User: The target is bacterial gluconokinase: MKIVVMGVTSTGKTEIGRRLAYALDGRFVDGDDLHPNHNVDKMARGEPLNDADRLPWLDQIGEVLKQADDTIVVACSALKRSYRDRIRDAAGEVTFVHLTGPKEVIAERMRQRKGHFMPASLLDSQLRTLEEPGPGEVVLKGDITLPAAKLTACILDGLHAANV

The starting minibinder is: SEKDLSDEERNRLGAEFGAEIRKVMAKKEEDSEVRLEKALAAVAEYLGKLGLEPAIPVTALALREGFPYIETGEEFLDQFREIIKILWQQ

Predicted structure:
Amino acid sequence: MKIVVMGVTSTGKTEIGRRLAYALDGRFVDGDDLHPNHNVDKMARGEPLNDADRLPWLDQIGEVLKQADDTIVVACSALKRSYRDRIRDAAGEVTFVHLTGPKEVIAERMRQRKGHFMPASLLDSQLRTLEEPGPGEVVLKGDITLPAAKLTACILDGLHAANV
Amino acid sequence: SEKDLSDEERNRLGAEFGAEIRKVMAKKEEDSEVRLEKALAAVAEYLGKLGLEPAIPVTALALREGFPYIETGEEFLDQFREIIKILWQQ
């Protein structure tokens, strides 16, 4: 299986992605680790990435998914439909798992983050950037209001049902 | 929009910014609000030199709200980079 765990900040993409990979006897990759050196250098300076910077990175995510022989789970926010389409174009069939929940739940998680506090206006910016997966996209939703173990189990059930 | 700067100029600006933040945050004898305001001024100057003025208000707000959880210049710089990552990696 080729899986991308997507969603806005503080929805638990890394934790859930690792739990899914472990449960599926597969590999977990943090999409942030796949940036080319040019992007790493910009981020180390605290410089924002632009759209031209993102395209090679999205292609690398797709290539890692394409090259995988066994189950692989990649964490990537993938907020825009064009980003998801670019990953699919490079990788082929990919299942997106969209971790989502009420804004107040996400905001509470942001307040609880050690060393990484984020204001409501930054969350508002992320939510405005998010192009919700719609008709014609193969996407499973994950309700972040569930405890991580139960959320992981629900996603696994959804993945197995899609394969039946 | 981003200014057209060479990689050498970008590296110099980033190093100067990092050094200023570490210096400001190390002055533990200063009132914490004074340290915060000096650090935010350094953030605004750095982003302004890069041509990223629209990012200043939301970045400053996030750093102000996170400041009670920040002890060192390195922690401040880590928080700054995480905020920029969230805003722009998408």

Where do they meet?

Model: The binder's helices and tail lie mainly against two stretches of the target, Lys42 to Arg54 and Arg113 to Thr129. All structures and binding effects here are computed, not measured.

User: Binder Phe80 rests on target Gly46, and binder Ile86 on target Thr9, Met118, Leu122 and Gln126. Should Phe80His with Ile86Gln be avoided?

Model: Yes, predicted binding drops, so the start remains the current lead. No reliable pose emerges. Making two hydrophobic contacts polar may be the cost, but neither edit is isolated.

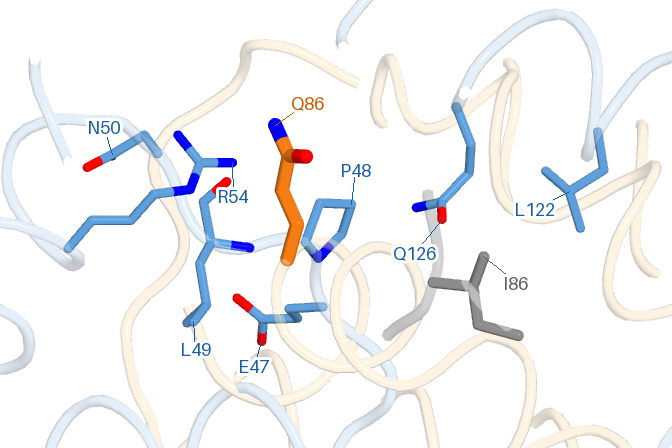
Ile86Gln overlaid on the earlier pose near target Leu122 and Gln126, with the old side chain gray, the new orange and target residues blue. Each close-up shows one of several predicted models, with close polar atoms joined by dashes; a bond that most other predictions lack is treated as absent in the text.

User: Binder Tyr46 and Gln79 hydrogen-bond to the target backbone at Arg45 and Phe117, respectively. Does Tyr46Thr with Gln79Ser raise, lower or preserve binding?

Model: It lowers predicted binding. The pose is uncertain, but the shorter side chains plausibly cannot reach those backbone groups.

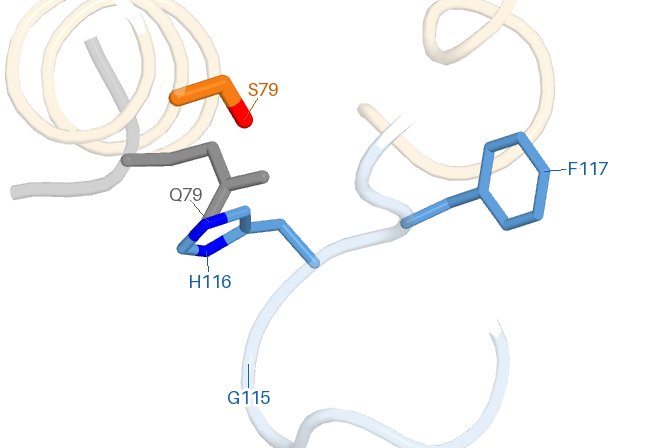
Gln79Ser beside target Gly115, His116 and Phe117.

User: Binder Val58 grazes target Ser121 and Leu122, and binder Gly66 grazes target Phe117. Does Val58Glu with Gly66Ala help or hurt?

Model: It is predicted to help, and this variant becomes the current lead. Glu58 hydrogen-bonds to target Ser125 and forms a salt bridge with Arg128, while Ala66 brushes target Phe117 and Pro119. The charge pairing may contribute, as may alanine steadying the helix.

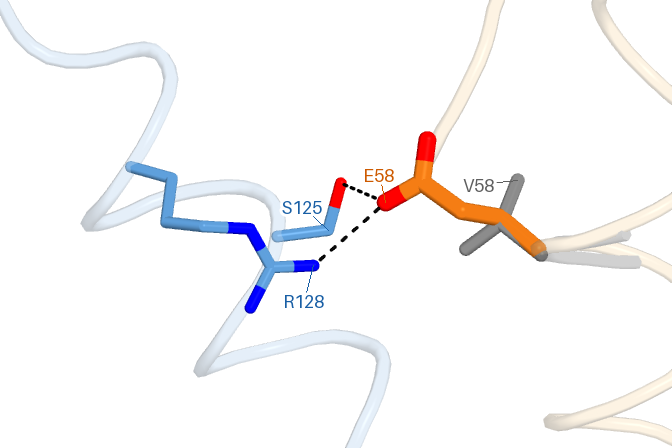
Val58Glu near target Ser125 and Arg128, with the old binder overlaid on the new pose.

User: Binder Leu61 contacts target Ser121, and binder Gln89 meets target Met43, Leu49 and the Glu47 backbone. Is the Leu61Tyr, Gln89Asn variant worse than the current lead?

Model: No, it is predicted to be better, and both edits carry forward. Tyr61 stays on target Ser121. Asn89 keeps the old contacts, adding target Pro48 and a hydrogen bond to the Leu49 backbone. The shorter amide may fit more snugly, though either edit could be responsible.

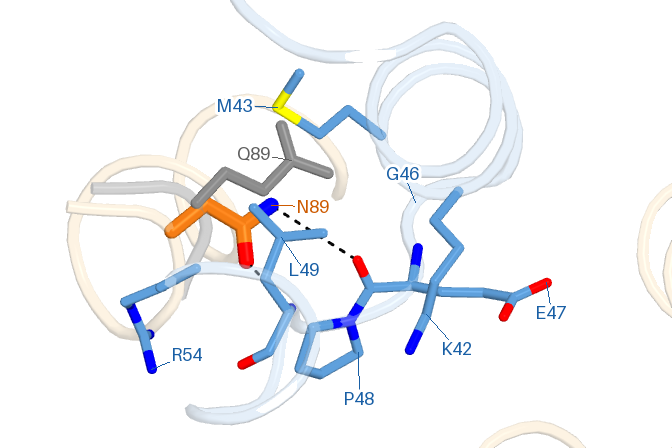
Gln89Asn among target Met43, Glu47, Pro48 and Leu49.

User: Binder Ile84 lies against target Gly46 and Pro48. Should Ile84Val be avoided?

Model: Not necessarily; it is about neutral in the prediction, and Ile84 stays. Valine retains the contact with target Pro48, which apparently suffices.

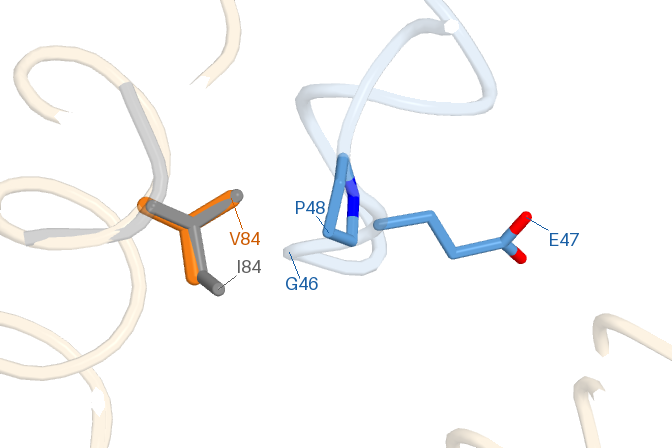
Ile84Val beside target Gly46, Glu47 and Pro48.

User: Binder Leu50 touches target Glu47, and binder Ile83 touches target Leu122. Does Leu50Asn with Ile83Leu raise, lower or preserve binding?

Model: It lowers predicted binding sharply, leaving no dependable pose. Lost nonpolar packing at position 50 or altered shape at 83 could be responsible.

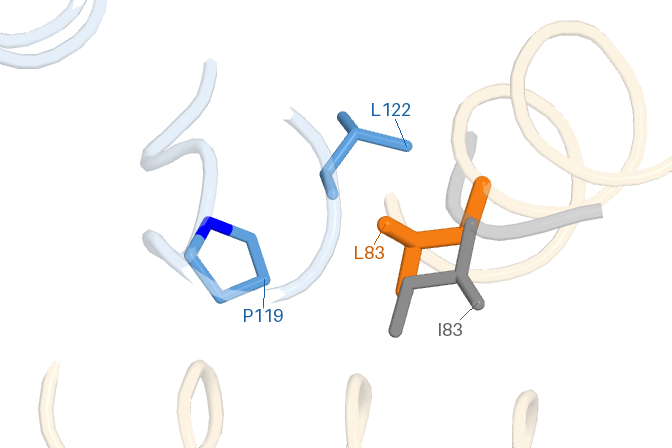
Ile83Leu beside target Pro119 and Leu122.

User: Binder Ala62, in the third helix, sits against target Pro119. Does Ala62Arg help or hurt?

Model: It hurts predicted binding badly. Arginine reaches target Leu122 and hydrogen-bonds to Ser121, but approaches the positive Arg128, and binder Tyr61 loses its contact. Repulsion and crowding probably outweigh the gains.

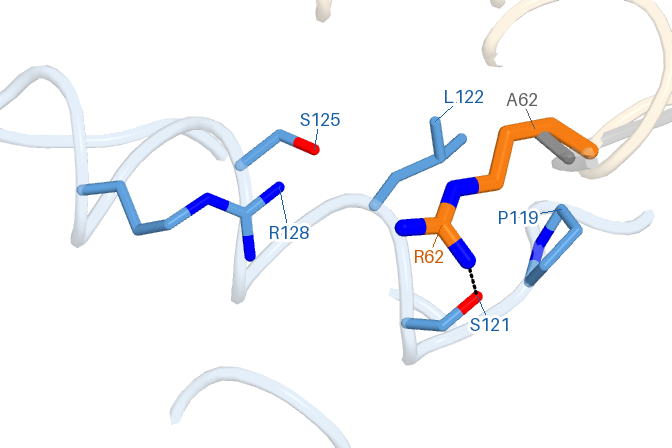
Ala62Arg among target Pro119, Ser121, Leu122 and Arg128.

User: Binder Tyr61 rests on target Ser121, and binder Ala66 skims target Phe117 and Pro119. Is the Tyr61Gln, Ala66Phe variant worse than the current lead?

Model: Yes, it is computed to be worse. Phe66 covers target His116 through Pro119, but Gln61 hardly reaches target Ser121, and binder Gln79 loses its hydrogen bond to target Phe117. The new ring may disturb its neighbors, or the tyrosine may be missed.

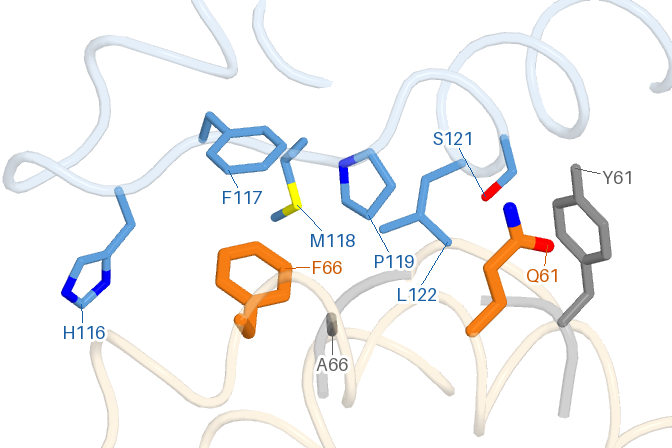
Ala66Phe and Tyr61Gln near target Phe117, Pro119 and Ser121.

User: Binder Glu58 pairs with target Ser125 and Arg128. Should Glu58His be avoided?

Model: Yes, modelled binding drops. Histidine makes only glancing contact there, without the hydrogen bond or salt bridge, which suggests that this patch favors a carboxylate.

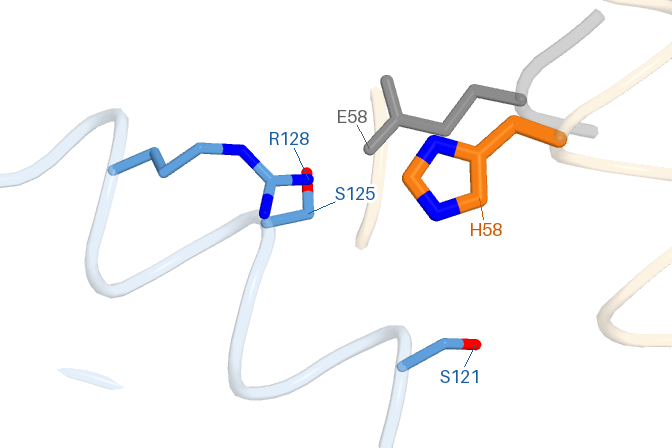
Glu58His near target Ser121, Ser125 and Arg128.

User: Binder Glu82 leans on target Met118. Does Glu82Gly, together with Glu58Asp at that same Ser125 and Arg128 patch, raise, lower or preserve binding?

Model: It lowers computed binding. Asp58 keeps the salt bridge but misses target Ser125, and Gly82 makes no lasting contact. Shorter reach could matter, as could glycine loosening the fourth helix.

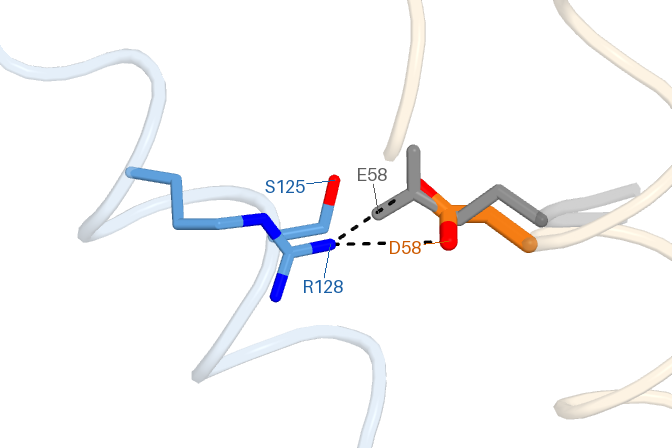
Glu58Asp beside target Ser125 and Arg128.

User: Binder Ile84 touches target Gly46 and Pro48, and binder Ile86 touches target Met118, Leu122 and Gln126. Does Ile84Val with Ile86Phe help or hurt?

Model: It is predicted to hurt. Val84 again keeps target Pro48, while Phe86 trades packing against target Gln126 for Thr9, retaining its backbone hydrogen bond to Gln126. Since Ile84Val alone is about neutral, the bulky ring is the likelier cause.

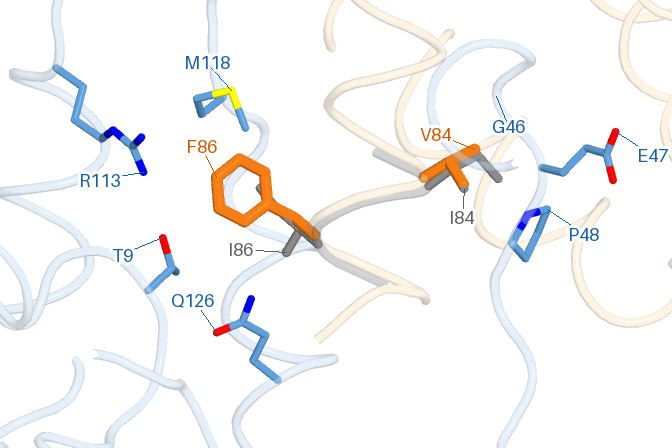
Ile86Phe and Ile84Val near target Thr9, Pro48, Met118 and Gln126.

User: Binder Lys85 only brushes target Asp32. Is the Lys85Ala variant worse than the current lead?

Model: No, it is predicted to be roughly equivalent, and Lys85 stays. Alanine has no stable target contact, so the lysine's charge seems to add little.

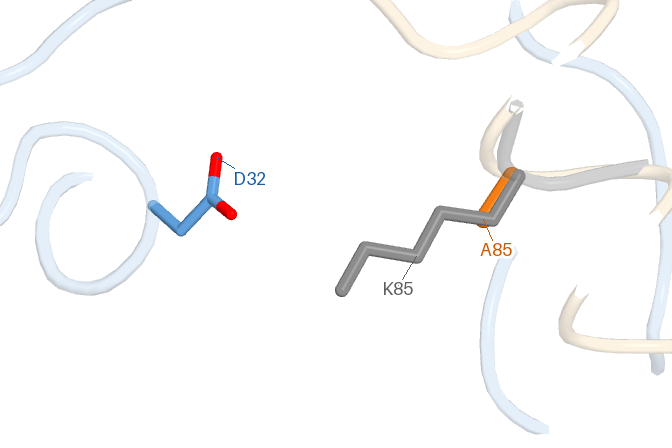
Lys85Ala near target Asp32.

User: Binder Leu47, in the second helix, scarcely reaches target Pro48. Should Leu47Tyr be avoided?

Model: No, it greatly boosts predicted binding, and this variant becomes the current lead. Tyrosine lies against target Pro48 and hydrogen-bonds to the Gly46 backbone. It probably suits this loop by offering a ring for the proline and a hydroxyl for the backbone.

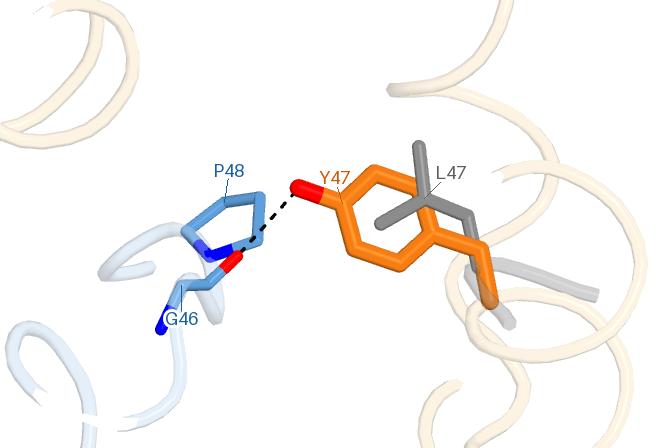
Leu47Tyr beside target Gly46 and Pro48.

User: Binder Glu2 pairs with target Lys42 and Asn50, near the acidic Glu47 and Asp53. Binder Glu58 still holds target Ser125 and Arg128. Does Glu2Ser with Glu58His raise, lower or preserve binding?

Model: It lowers expected binding. Ser2 has no steady partner, and His58 merely rests on target Ser125. Glu58His is unfavorable alone, so the effect of Glu2Ser remains unclear.

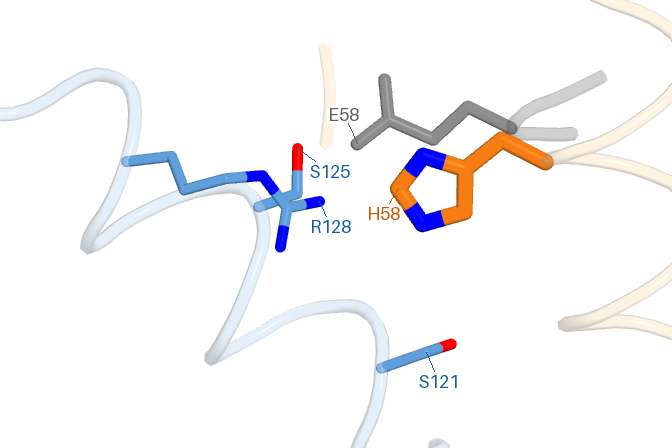
Glu58His beside target Ser121, Ser125 and Arg128.

User: Binder Ala66 grazes target Phe117 and Pro119. Binder Gln90 contacts target Arg54, Leu79 and Thr129, with hydrogen bonds to Tyr83 and the Ala78 and Leu79 backbone. Does Ala66Phe with Gln90Glu help or hurt?

Model: It hurts in the prediction. Phe66 presses on target Phe117 and Pro119. Glu90 gives up the glutamine's contacts, hydrogen-bonds to target Gln126 and sits near the negative Asp32. Lost anchoring and repulsion are plausible causes, but Phe66 may share the blame.

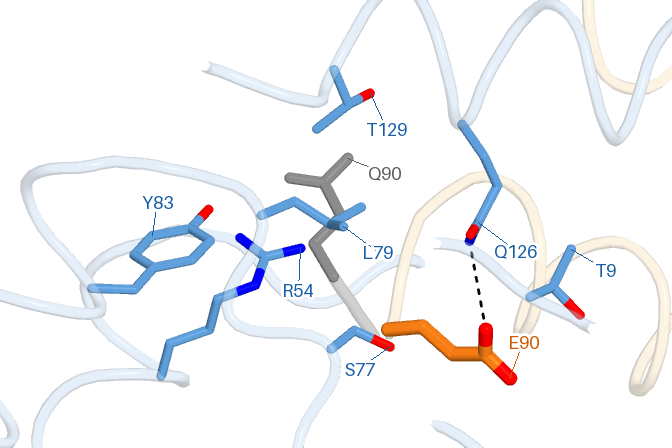
Gln90Glu among target Arg54, Leu79, Tyr83, Gln126 and Thr129.

User: Binder Ile83 sits against target Pro119 and Leu122. Is the Ile83Asn variant worse than the current lead?

Model: No, predicted binding is about the same, and Ile83 stays. Asparagine keeps the same partners, so a hydrophobic side chain seems optional here.

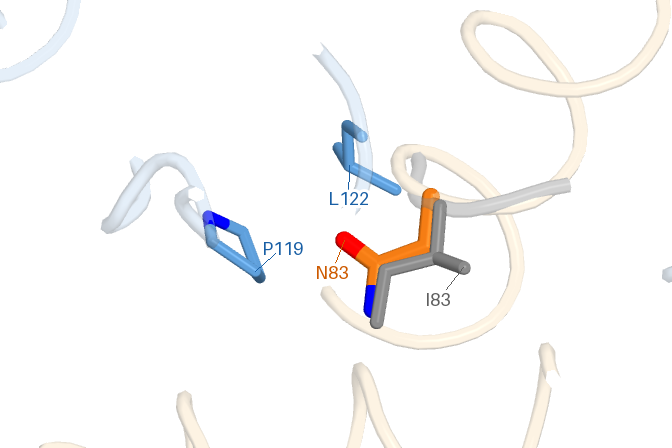
Ile83Asn beside target Pro119 and Leu122.

User: Binder Glu65 touches target Pro119 and hydrogen-bonds to Ala120 and Ser121. Should Glu65Phe be avoided?

Model: Not necessarily; it is modelled as about neutral, and Glu65 stays. Phenylalanine lies across target Phe117, Met118 and Pro119, so nonpolar packing may offset the lost hydrogen bonds.

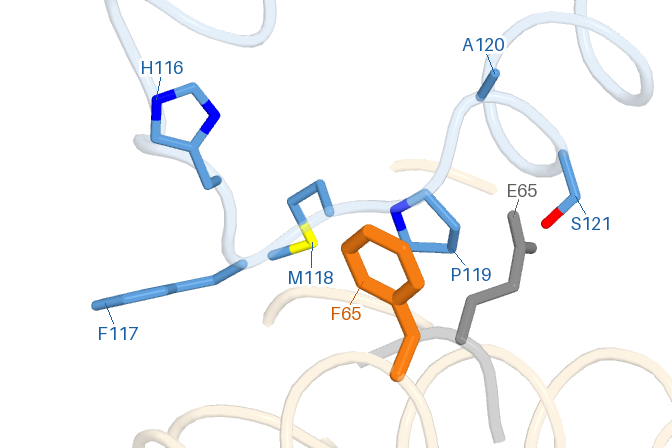
Glu65Phe along target His116 through Ser121.

User: Which design is best overall?

Model: The variant carrying Leu47Tyr, Val58Glu, Leu61Tyr, Gly66Ala and Gln89Asn, which is predicted to bind far better than the start: SEKDLSDEERNRLGAEFGAEIRKVMAKKEEDSEVRLEKALAAVAEYYGKLGLEPAIPETAYALREAFPYIETGEEFLDQFREIIKILWNQ

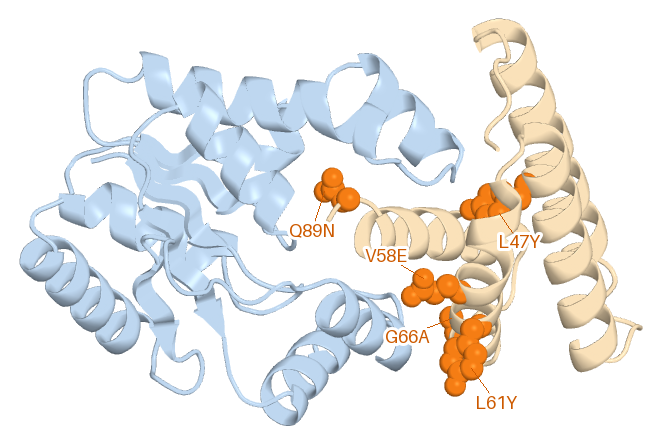
The final complex, with the target pale blue, the binder pale orange and side chains that differ from the start as orange spheres.

User: What does this target want from a binder?

Model: The predictions most clearly favor tyrosine at binder position 47, against target Gly46 and Pro48, and glutamate at 58, reaching target Ser125 and Arg128. They also favor small alanine over arginine at 62, and probably isoleucine over an aromatic ring at 86.

Paired edits give weaker support for keeping the binder's nonpolar Leu50 and Phe80, aromatic Tyr61, small Ala66, acidic Glu82, and hydrogen-bonding Tyr46, Gln79, Asn89 and Gln90. Binder positions 65, 83, 84 and 85 tolerate phenylalanine, asparagine, valine and alanine, respectively.

The predictions argue against positive charge near target Arg128, shortening side chains until their hydrogen bonds are lost, and adding bulk that gains contacts at a neighbor's expense.